# Greasy Strands, Charged Rims: Designing a Minibinder for a GIY-YIG Domain

Our target was a bacterial GIY-YIG domain-containing protein, and its surface posed a mixed chemical problem. Two stretches of strand, around Lys23 to Ile27 and Leu94 to Leu101, offered backbone for pairing. Between and beside them lay greasy side chains such as Leu37, Ile49, Trp97 and Ile98, with charged residues close by: Glu95, Glu106, Arg110 and Lys117. A binder had to satisfy all three at once.

Everything here was computed: the structures are models, and each result is a predicted shift in binding, never a measured one.

Target sequence: MKGNNDQFYKKFLNPYGDEKYCKFEIIDETVLYQKGLYSYISQGEVKYIGRCRDSFYSRINTGYGYISPKNCYIDGQATNCHINSKINSAGEGLELWIASLENEIEIIERERILIKKYQTKWNIALK

Starting binder, 64 residues: MKKLYIVDNPPENLSEEELRARAERFMDAEVIESKEIDGKYYFYLEDGTMIPAATLRPEYEEEQ

Co-folded model of the target and the binder:
């Protein structure tokens, strides 16, 4: 899909200029409909910490793992697109770790603590 | 977009001890119990948090 200008449209797709995306999904049914924290870990380094207060299916399988490029300019979707492109670039050996817990206050607080502790390179906020 | 990643468990060539250490690093907390169910490890923290061992494995799918 093009807007009025390819470079203009490109800015709306991804503020970082990323254009290459991948698809991924969790297939382990024991976790799909749970909530908690998740992390992308590459080469032993914790790259990203995120919270999931709805479900990992919603956050991962229909979110980060399934990008519609025309929606990457929308608030919240820009982050999905950016992280997806980072995963695509990292390639094989990237790990997705999930921590299932129900207490939403603890989910939020632990997310904040871990981002600050690891100074995660892929997180933009809370560092 | 041509890559598909599958979260596949467990990562090959890693022992339970190595997977436990990664789960502990993720959450910055000690695993107090682990279980193996159908070839997949699940790690538990003291507060009841459950961490399944996982990895992303690319599966490429070419668009037509």

This starting binder was the first current lead. Its first strand paired with target Lys23 and Glu25, its helix covered Trp97, and its later strands ran along Leu94 to Ser100.

## Methionine in place of Lys3, arginine of Tyr5, methionine of Phe43, alanine of Ile51

On the binder's first strand, Lys3 paired through its backbone with target Lys23. Tyr5 paired with Lys23 and Glu25 and packed on Cys22 and Phe24. Ile51, on the fourth strand, packed on Trp97 and Ala99, while Phe43 had no steady partner.

The mutant was far inferior by the score, so the current lead stayed. The model gave no trustworthy placement, so new contacts can't be read. One plausible factor is that alanine at 51 offers much less greasy surface to Trp97.

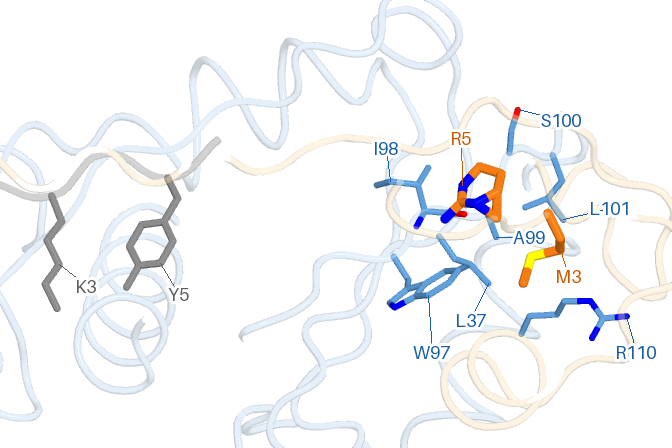
Arginine in place of Tyr5 and methionine in place of Lys3, laid onto the earlier design's placement near target Leu37, Trp97, Ser100 and Arg110, with the old side chains gray, the new ones orange and the target's residues blue. Here and below, any dashes link polar atoms that lie close in one sampled model; the text goes by what most predictions agree on, which may be fewer bonds.

## Glutamine in place of Met1, glutamine of Lys40, valine of Tyr42, tryptophan of Phe43

Lys40, on the third strand, formed a salt bridge with the target's Asp28. Tyr42 brushed target Asp28 and Thr30, Met1 grazed Tyr21, and Phe43 again had no steady contact.

This mutant ranked far lower than the current lead, which was kept. Again the predicted placement was too uncertain to interpret. Glutamine carries no charge, so losing the salt bridge to Asp28 may have contributed.

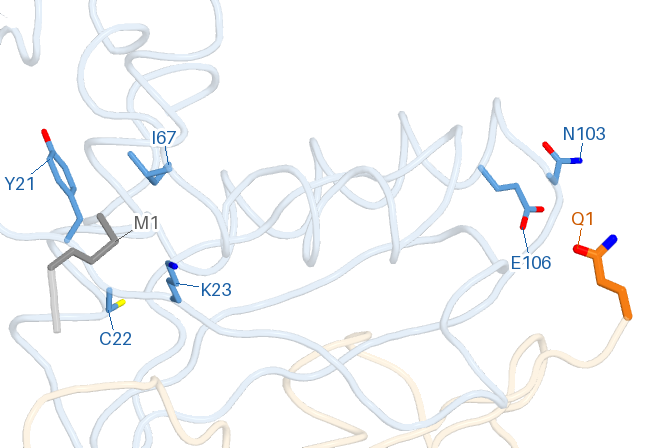
Glutamine in place of Met1, laid onto the earlier design's placement near target Tyr21, Cys22, Lys23 and Glu106.

## Tryptophan in place of Tyr5, alanine of Val7, isoleucine of Asp28, valine of Ala54

Tyr5 held the contacts already described. Its strand neighbor Val7 paired with target Glu25 and packed on Ile26 and Leu96. The binder's own Asp28, in the loop after the helix, made a salt bridge with target Lys117. Ala54 lightly touched Glu95, Leu96 and Trp97.

The four mutations together were predicted to weaken binding greatly, and the current lead stood. With no reliable placement, we can only infer: isoleucine cannot replace aspartate's charge opposite Lys117.

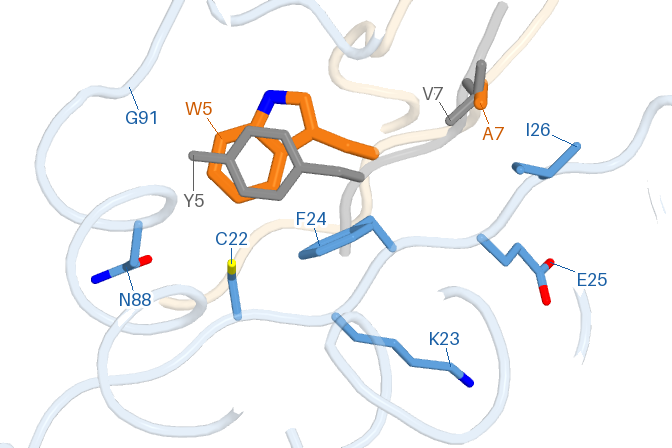
Tryptophan in place of Tyr5 and alanine in place of Val7, near target Cys22, Lys23, Phe24, Glu25 and Ile26.

## Glycine in place of Phe26, methionine of Leu56

Phe26, on the helix, touched more of the target than any other binder residue: Leu37, Tyr38, Ser39, Ile49, Trp97, Ile98 and Ala99. Leu56, on the fifth strand, packed on Phe24, Leu94 and Leu96 and paired with Leu94.

A large loss of affinity was expected, and the current lead remained. No dependable placement emerged. Glycine has no side chain to fill that greasy cluster, which probably mattered, though the methionine mutation came along with it.

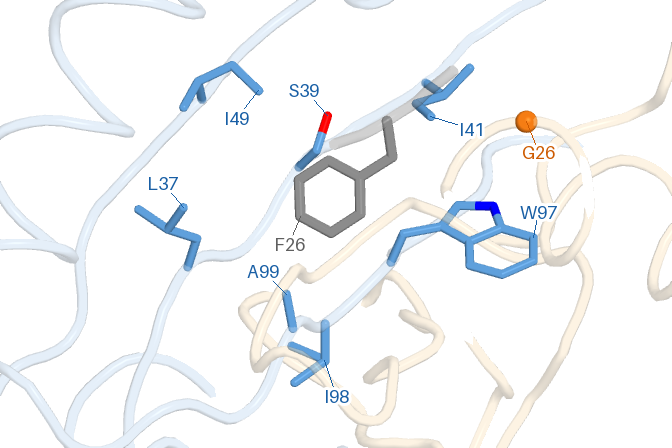
Glycine in place of Phe26, laid onto the earlier design's placement near target Leu37, Ile49, Trp97, Ile98 and Ala99.

## Leucine in place of Met1, isoleucine of Tyr5

Met1 only grazed target Tyr21. Tyr5 was still pairing with Lys23 and Glu25 and packing on Cys22 and Phe24.

By the score this mutant was far inferior, and the current lead was unchanged. The placement was once more unreliable. Isoleucine lacks tyrosine's ring and hydroxyl, a possible reason, but the pair of mutations can't be separated.

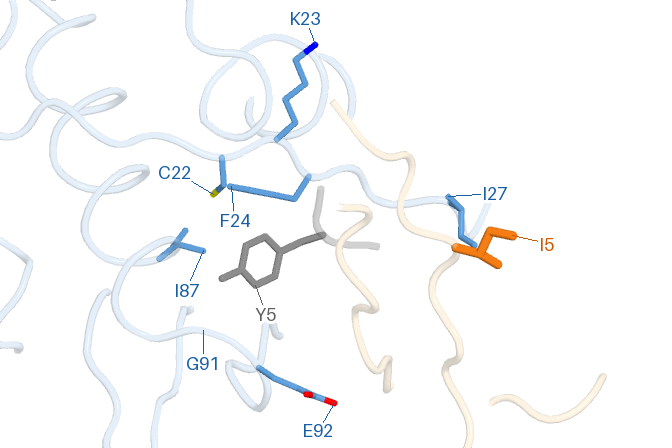
Isoleucine in place of Tyr5, laid onto the earlier design's placement near target Cys22, Lys23, Phe24 and Glu92.

## Leucine in place of Met27, methionine of Pro52

Met27, on the helix, packed on target Leu37 and Ala99. Pro52, on the fourth strand, packed on Val31 and Ile98.

This mutant was predicted to strengthen binding, and it became the current lead, carrying Leu27 and Met52. Leu27 kept only Ala99. Met52 kept Val31 and Ile98, added the target's Asp28, and formed a backbone hydrogen bond with Ile98. The binder shifted, and Ala54 now paired with Leu96 and packed on Ile26 and Leu96. Arg25 lost its hydrogen bond to the backbone of Gly44. Proline lacks the backbone N–H that strands use for pairing, so removing it may have helped.

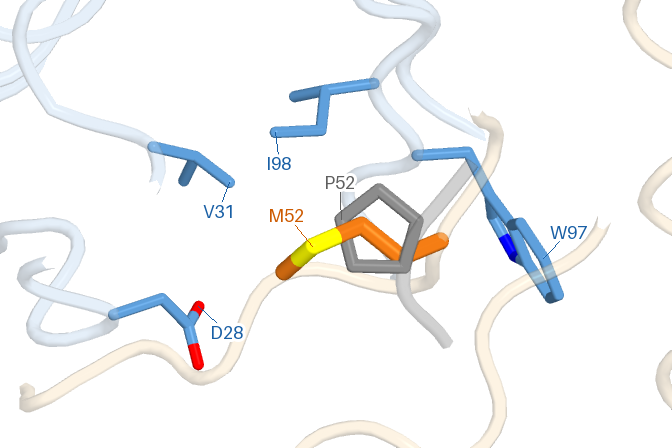
Methionine in place of Pro52, near target Asp28, Val31, Trp97 and Ile98.

## Arginine in place of Ala23, methionine of Leu56

Ala23 packed on Trp97 from the helix. After the shift, Leu56 packed on Phe24, Ile26 and Leu96.

Affinity was expected to fall sharply, so the current lead held. Arg23 merely skimmed Trp97, and Met56 lost Ile26. A bulky charged side chain probably suits this greasy spot poorly, but leucine's replacement may share the blame.

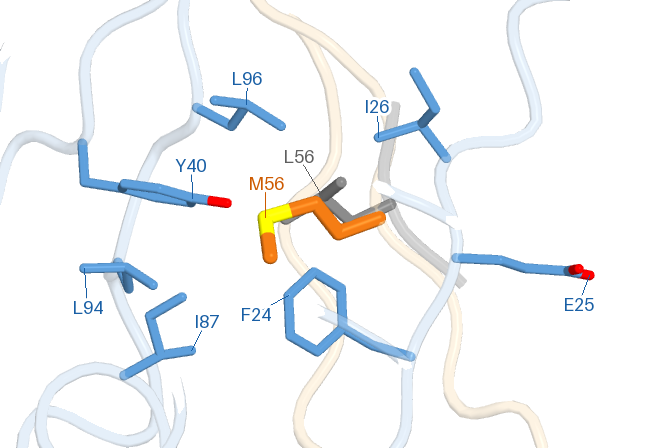
Methionine in place of Leu56, near target Phe24, Ile26, Leu94 and Leu96.

## Serine in place of Leu19, lysine of Arg22, valine of Ala23, proline of Met50

Three of these sat on the helix facing Trp97: Leu19, Ala23 and Arg22, which also bridged to Glu95. Met50, on the fourth strand, packed on Ser100 and paired with its backbone.

The mutant ranked far lower, leaving the current lead in place. Lys22 kept both the salt bridge and Trp97, and Val23 kept Trp97 too. Ser19 scarcely reached it, and Pro50 lost the pairing with Ser100. The binder shifted, costing Met52 its contacts with Asp28 and Ile98. Proline's missing N–H is a likely part of the story.

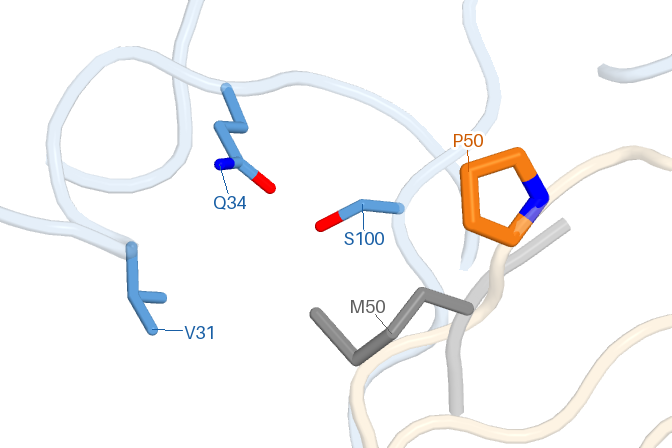
Proline in place of Met50, near target Val31, Gln34 and Ser100.

## Glutamine in place of Arg25, leucine of Phe26, glutamate of Thr49, leucine of Ala54

Arg25 hydrogen-bonded to Tyr118 through its own backbone. Phe26 still filled its greasy cluster, Thr49 packed on Leu101, and Ala54 packed on Ile26 and Leu96 while pairing with Leu96.

Binding was predicted to weaken greatly; the current lead survived. Leu26 held only Trp97, and Gln25 barely met Tyr118. Glu49 gained a salt bridge with Arg110, but Asp47 lost its own to the same residue. Leu54 kept all of Ala54's contacts. Leucine is smaller than phenylalanine and has no ring, which may explain much of the lost coverage.

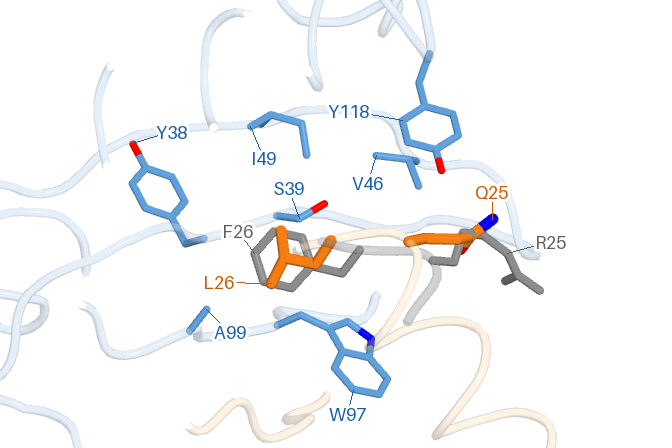
Leucine in place of Phe26 and glutamine in place of Arg25, near target Tyr38, Ile49, Trp97, Ala99 and Tyr118.

## Proline in place of Ala53, glutamate of Gln64

Ala53, on the fourth strand, packed on Trp97. Gln64, at the chain's end, had no steady contact.

The score showed no clear change, so the current lead was kept. Pro53 still packed on Trp97 and Glu64 touched nothing, which fits a neutral result.

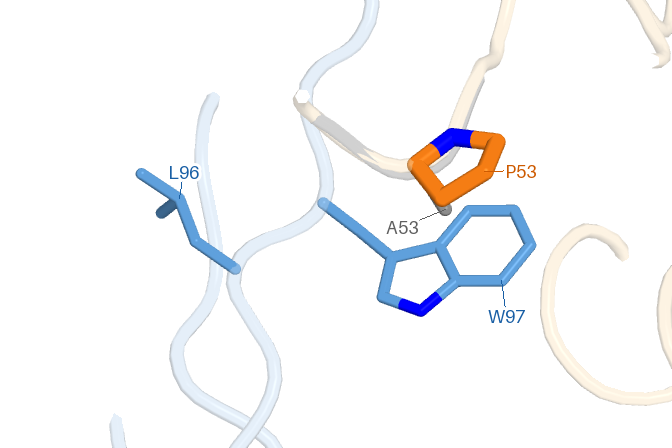
Proline in place of Ala53, near target Leu96 and Trp97.

## Glutamine in place of Thr55, tryptophan of Glu63

Thr55 paired with Ile27 and packed on it. It also hydrogen-bonded to the target's Asp28 through both backbone and side chain. Glu63 was idle.

Predicted affinity was about level, and the current lead stayed. Gln55 lost only the side-chain hydrogen bond to Asp28, and Trp63 just brushed Asn88. The surviving backbone contacts may account for the tolerance.

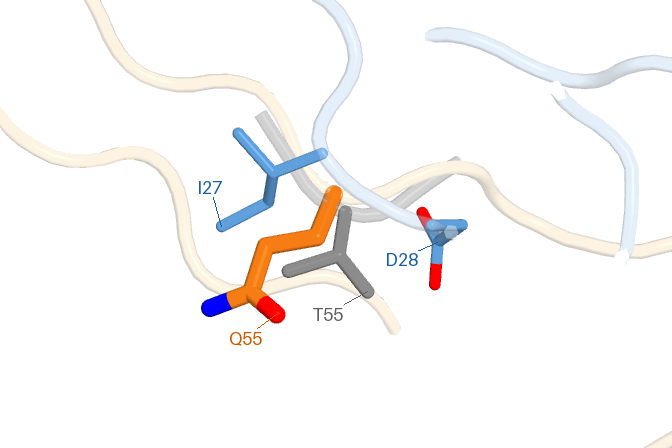
Glutamine in place of Thr55, near target Ile27 and Asp28.

## Lysine in place of Glu12, isoleucine of Arg25, valine of Pro58, tyrosine of Glu59

Glu12 touched nothing. Arg25 had its backbone hydrogen bond to Tyr118. On the fifth strand, Pro58 brushed Lys23 and Phe24, while Glu59 paired with Lys23 but sat close to target Glu25, like charge beside like.

This mutant was superior by the score and became the current lead, with all four mutations aboard. Ile25 kept its backbone bond and packed on Tyr118. Val58 packed on Cys22 and Phe24. Tyr59 kept the pairing, packed on Lys23 and Glu25, and hydrogen-bonded to Glu25. Arg57 lost its salt bridge with Glu25, yet Asn9 gained a bond to the backbone of Gly93. Removing the repulsion at Glu25 may have helped, though no single mutation can claim the gain.

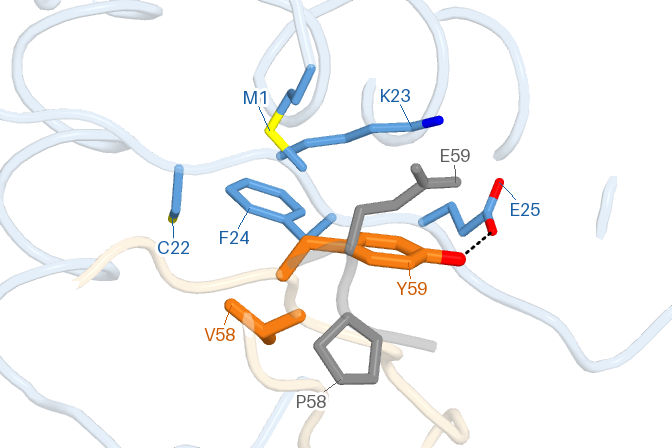
Tyrosine in place of Glu59 and valine in place of Pro58, near target Cys22, Lys23, Phe24 and Glu25.

## Tyrosine in place of Ala23, proline of Ile25, tyrosine of Phe43, aspartate of Met50

Ala23 and Phe43 both packed on Trp97 by now. Ile25 held Tyr118, and Met50 packed on and paired with Ser100.

The mutant ranked plainly lower, and the current lead remained. Both tyrosines still packed on Trp97. Pro25 moved its backbone hydrogen bond to Arg110, and Asp50 kept the pairing but not the packing. Phe26 lost Ile49. Aspartate is shorter and charged, a poor stand-in for methionine's packing, but that is only one candidate among four.

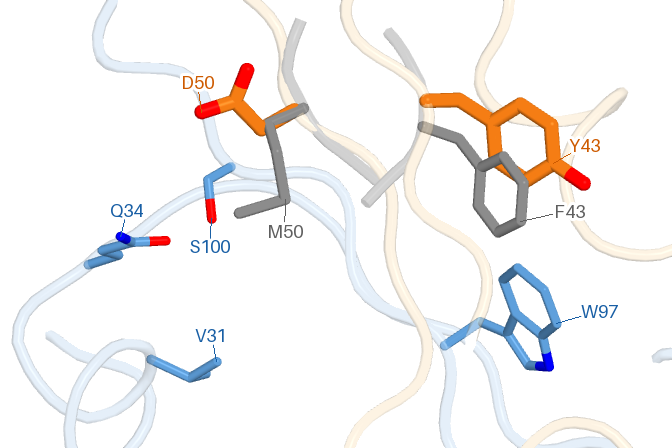
Aspartate in place of Met50 and tyrosine in place of Phe43, near target Val31, Gln34, Trp97 and Ser100.

## Aspartate in place of Glu30, proline of Ala53

Glu30, in a loop, had no steady contact, and Ala53 was packing on Trp97.

No clear change in affinity was expected, so the current lead stood. Pro53 kept Trp97 and Asp30 touched nothing. Tyr60 lost its contacts with Gly91, apparently without much cost.

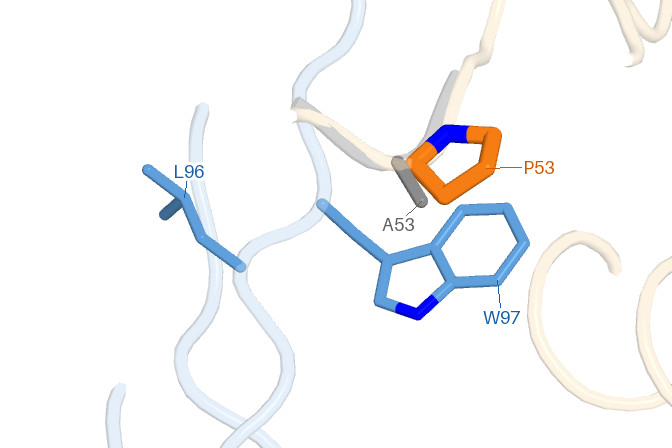
Proline in place of Ala53, near target Leu96 and Trp97, in the mutant that also carried aspartate in place of Glu30.

## Asparagine in place of Asp28, proline of Met52

The binder's Asp28 bridged to Lys117. Met52 packed on the target's Asp28, Val31 and Ile98 and paired with Ile98.

Together these were predicted to weaken binding greatly, and the current lead was retained. Asn28 still packed on Lys117 but, being neutral, lost the salt bridge. Pro52 lost the target's Asp28 and the backbone bond to Ile98. Either loss could matter; the mutant doesn't separate them.

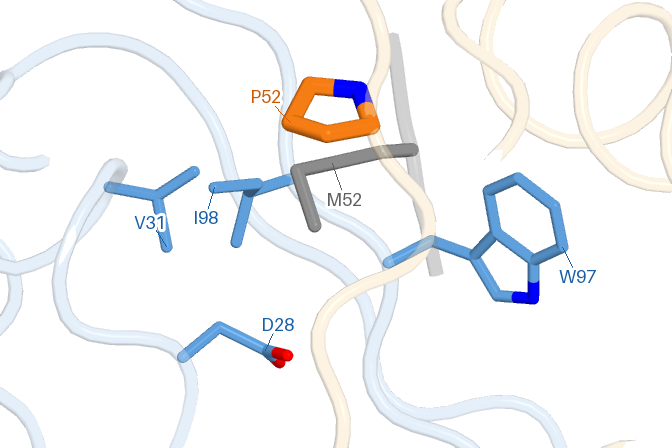
Proline in place of Met52, near target Asp28, Val31, Trp97 and Ile98.

## Tyrosine in place of Leu14, leucine of Glu61

Leu14, in the loop before the helix, skimmed Glu95. Glu61, on the fifth strand, hydrogen-bonded to Asn5.

The score barely distinguished this mutant from the current lead, which stayed. Tyr14 packed on Glu95 and hydrogen-bonded to it, while Leu61 touched nothing. A polar gain and a polar loss may have cancelled.

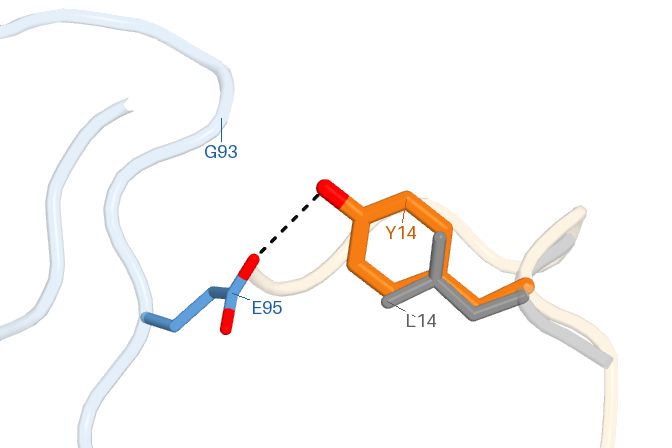
Tyrosine in place of Leu14, near target Gly93 and Glu95.

## Serine in place of Ala23, glutamate of Phe26, lysine of Asp47, valine of Thr49

Ala23 and Phe26 held their greasy contacts. Asp47, in a loop, bridged to Arg110 despite nearby Glu106, and Thr49 packed on Leu101.

This mutant was far inferior by the score, and the current lead was kept. Glu26 retained only a hydrogen bond to Ser39, Ser23 lost Trp97, and Lys47 now faced Arg110 with like charge. Val49 kept Leu101. A charged side chain in Phe26's greasy cluster is a likely contributor, alongside the reversed charge at 47.

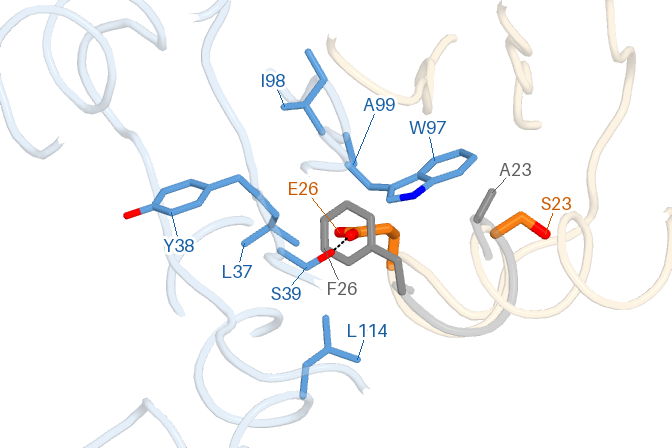
Glutamate in place of Phe26 and serine in place of Ala23, near target Leu37, Ser39, Trp97, Ile98 and Ala99.

## Alanine in place of Val7, leucine of Phe26, glutamate of Asp28, lysine of Ile51

Val7 now packed on Glu92, Phe26 on its usual cluster, and Ile51 on Trp97. The binder's Asp28 bridged to Lys117.

Affinity was expected to drop sharply, so the current lead did not change. Glu28 bridged to both Lys117 and Arg110. Leu26, however, lost Ile49 and Trp97, Lys51 packed on Ala99 instead of Trp97, and Ala23 lost Trp97 as well. With the charge at 28 preserved, thinner greasy cover on Trp97 seems the likelier cause.

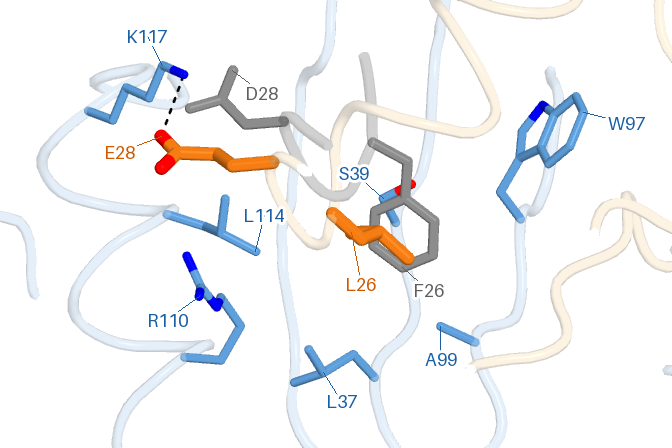
Leucine in place of Phe26 and glutamate in place of Asp28, near target Leu37, Trp97, Arg110, Leu114 and Lys117.

## The best design and what this target wants

The best design overall was the mutant that brought in Lys12, Ile25, Val58 and Tyr59 on top of Leu27 and Met52. It was predicted to bind far more strongly than the starting binder.

Best binder sequence: MKKLYIVDNPPKNLSEEELRARAEIFLDAEVIESKEIDGKYYFYLEDGTMIMAATLRVYYEEEQ

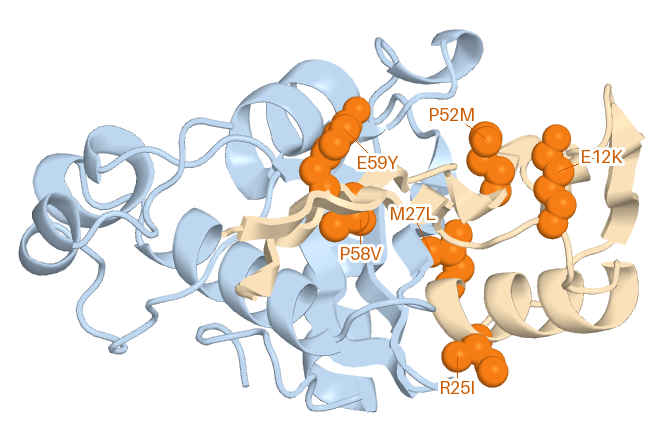
The whole final complex, with the target pale blue, the binder pale orange and the side chains that differ from the start as orange spheres.

The predictions favored a large aromatic at position 26: glycine, leucine and glutamate all came with large losses, though always in company. Around it, Trp97 wanted greasy cover from Leu19 and Ile51. Small Ala23 looked best kept, since arginine, valine, tyrosine and serine all appeared in losing mutants. Position 53 accepted alanine or proline.

Along the strands, the predictions favored residues that can pair. Proline appeared in losing mutants at 50 and 52, and Met52 in a winning one. Tyr5 and Leu56 are also best left alone, on evidence that is likewise shared. At the far edge, Val58 and Tyr59 suited Cys22, Phe24 and Glu25, where a negative side chain is best avoided.

At the rim, charge should oppose charge: Arg22 toward Glu95, Lys40 toward the target's Asp28, and the binder's Asp28 and Asp47 toward Lys117 and Arg110. Lysine at 22 and glutamate at 28 kept their bridges, but neither was tested alone. Positions 14, 30, 55, 61, 63 and 64 looked tolerant, and so offer room for other needs.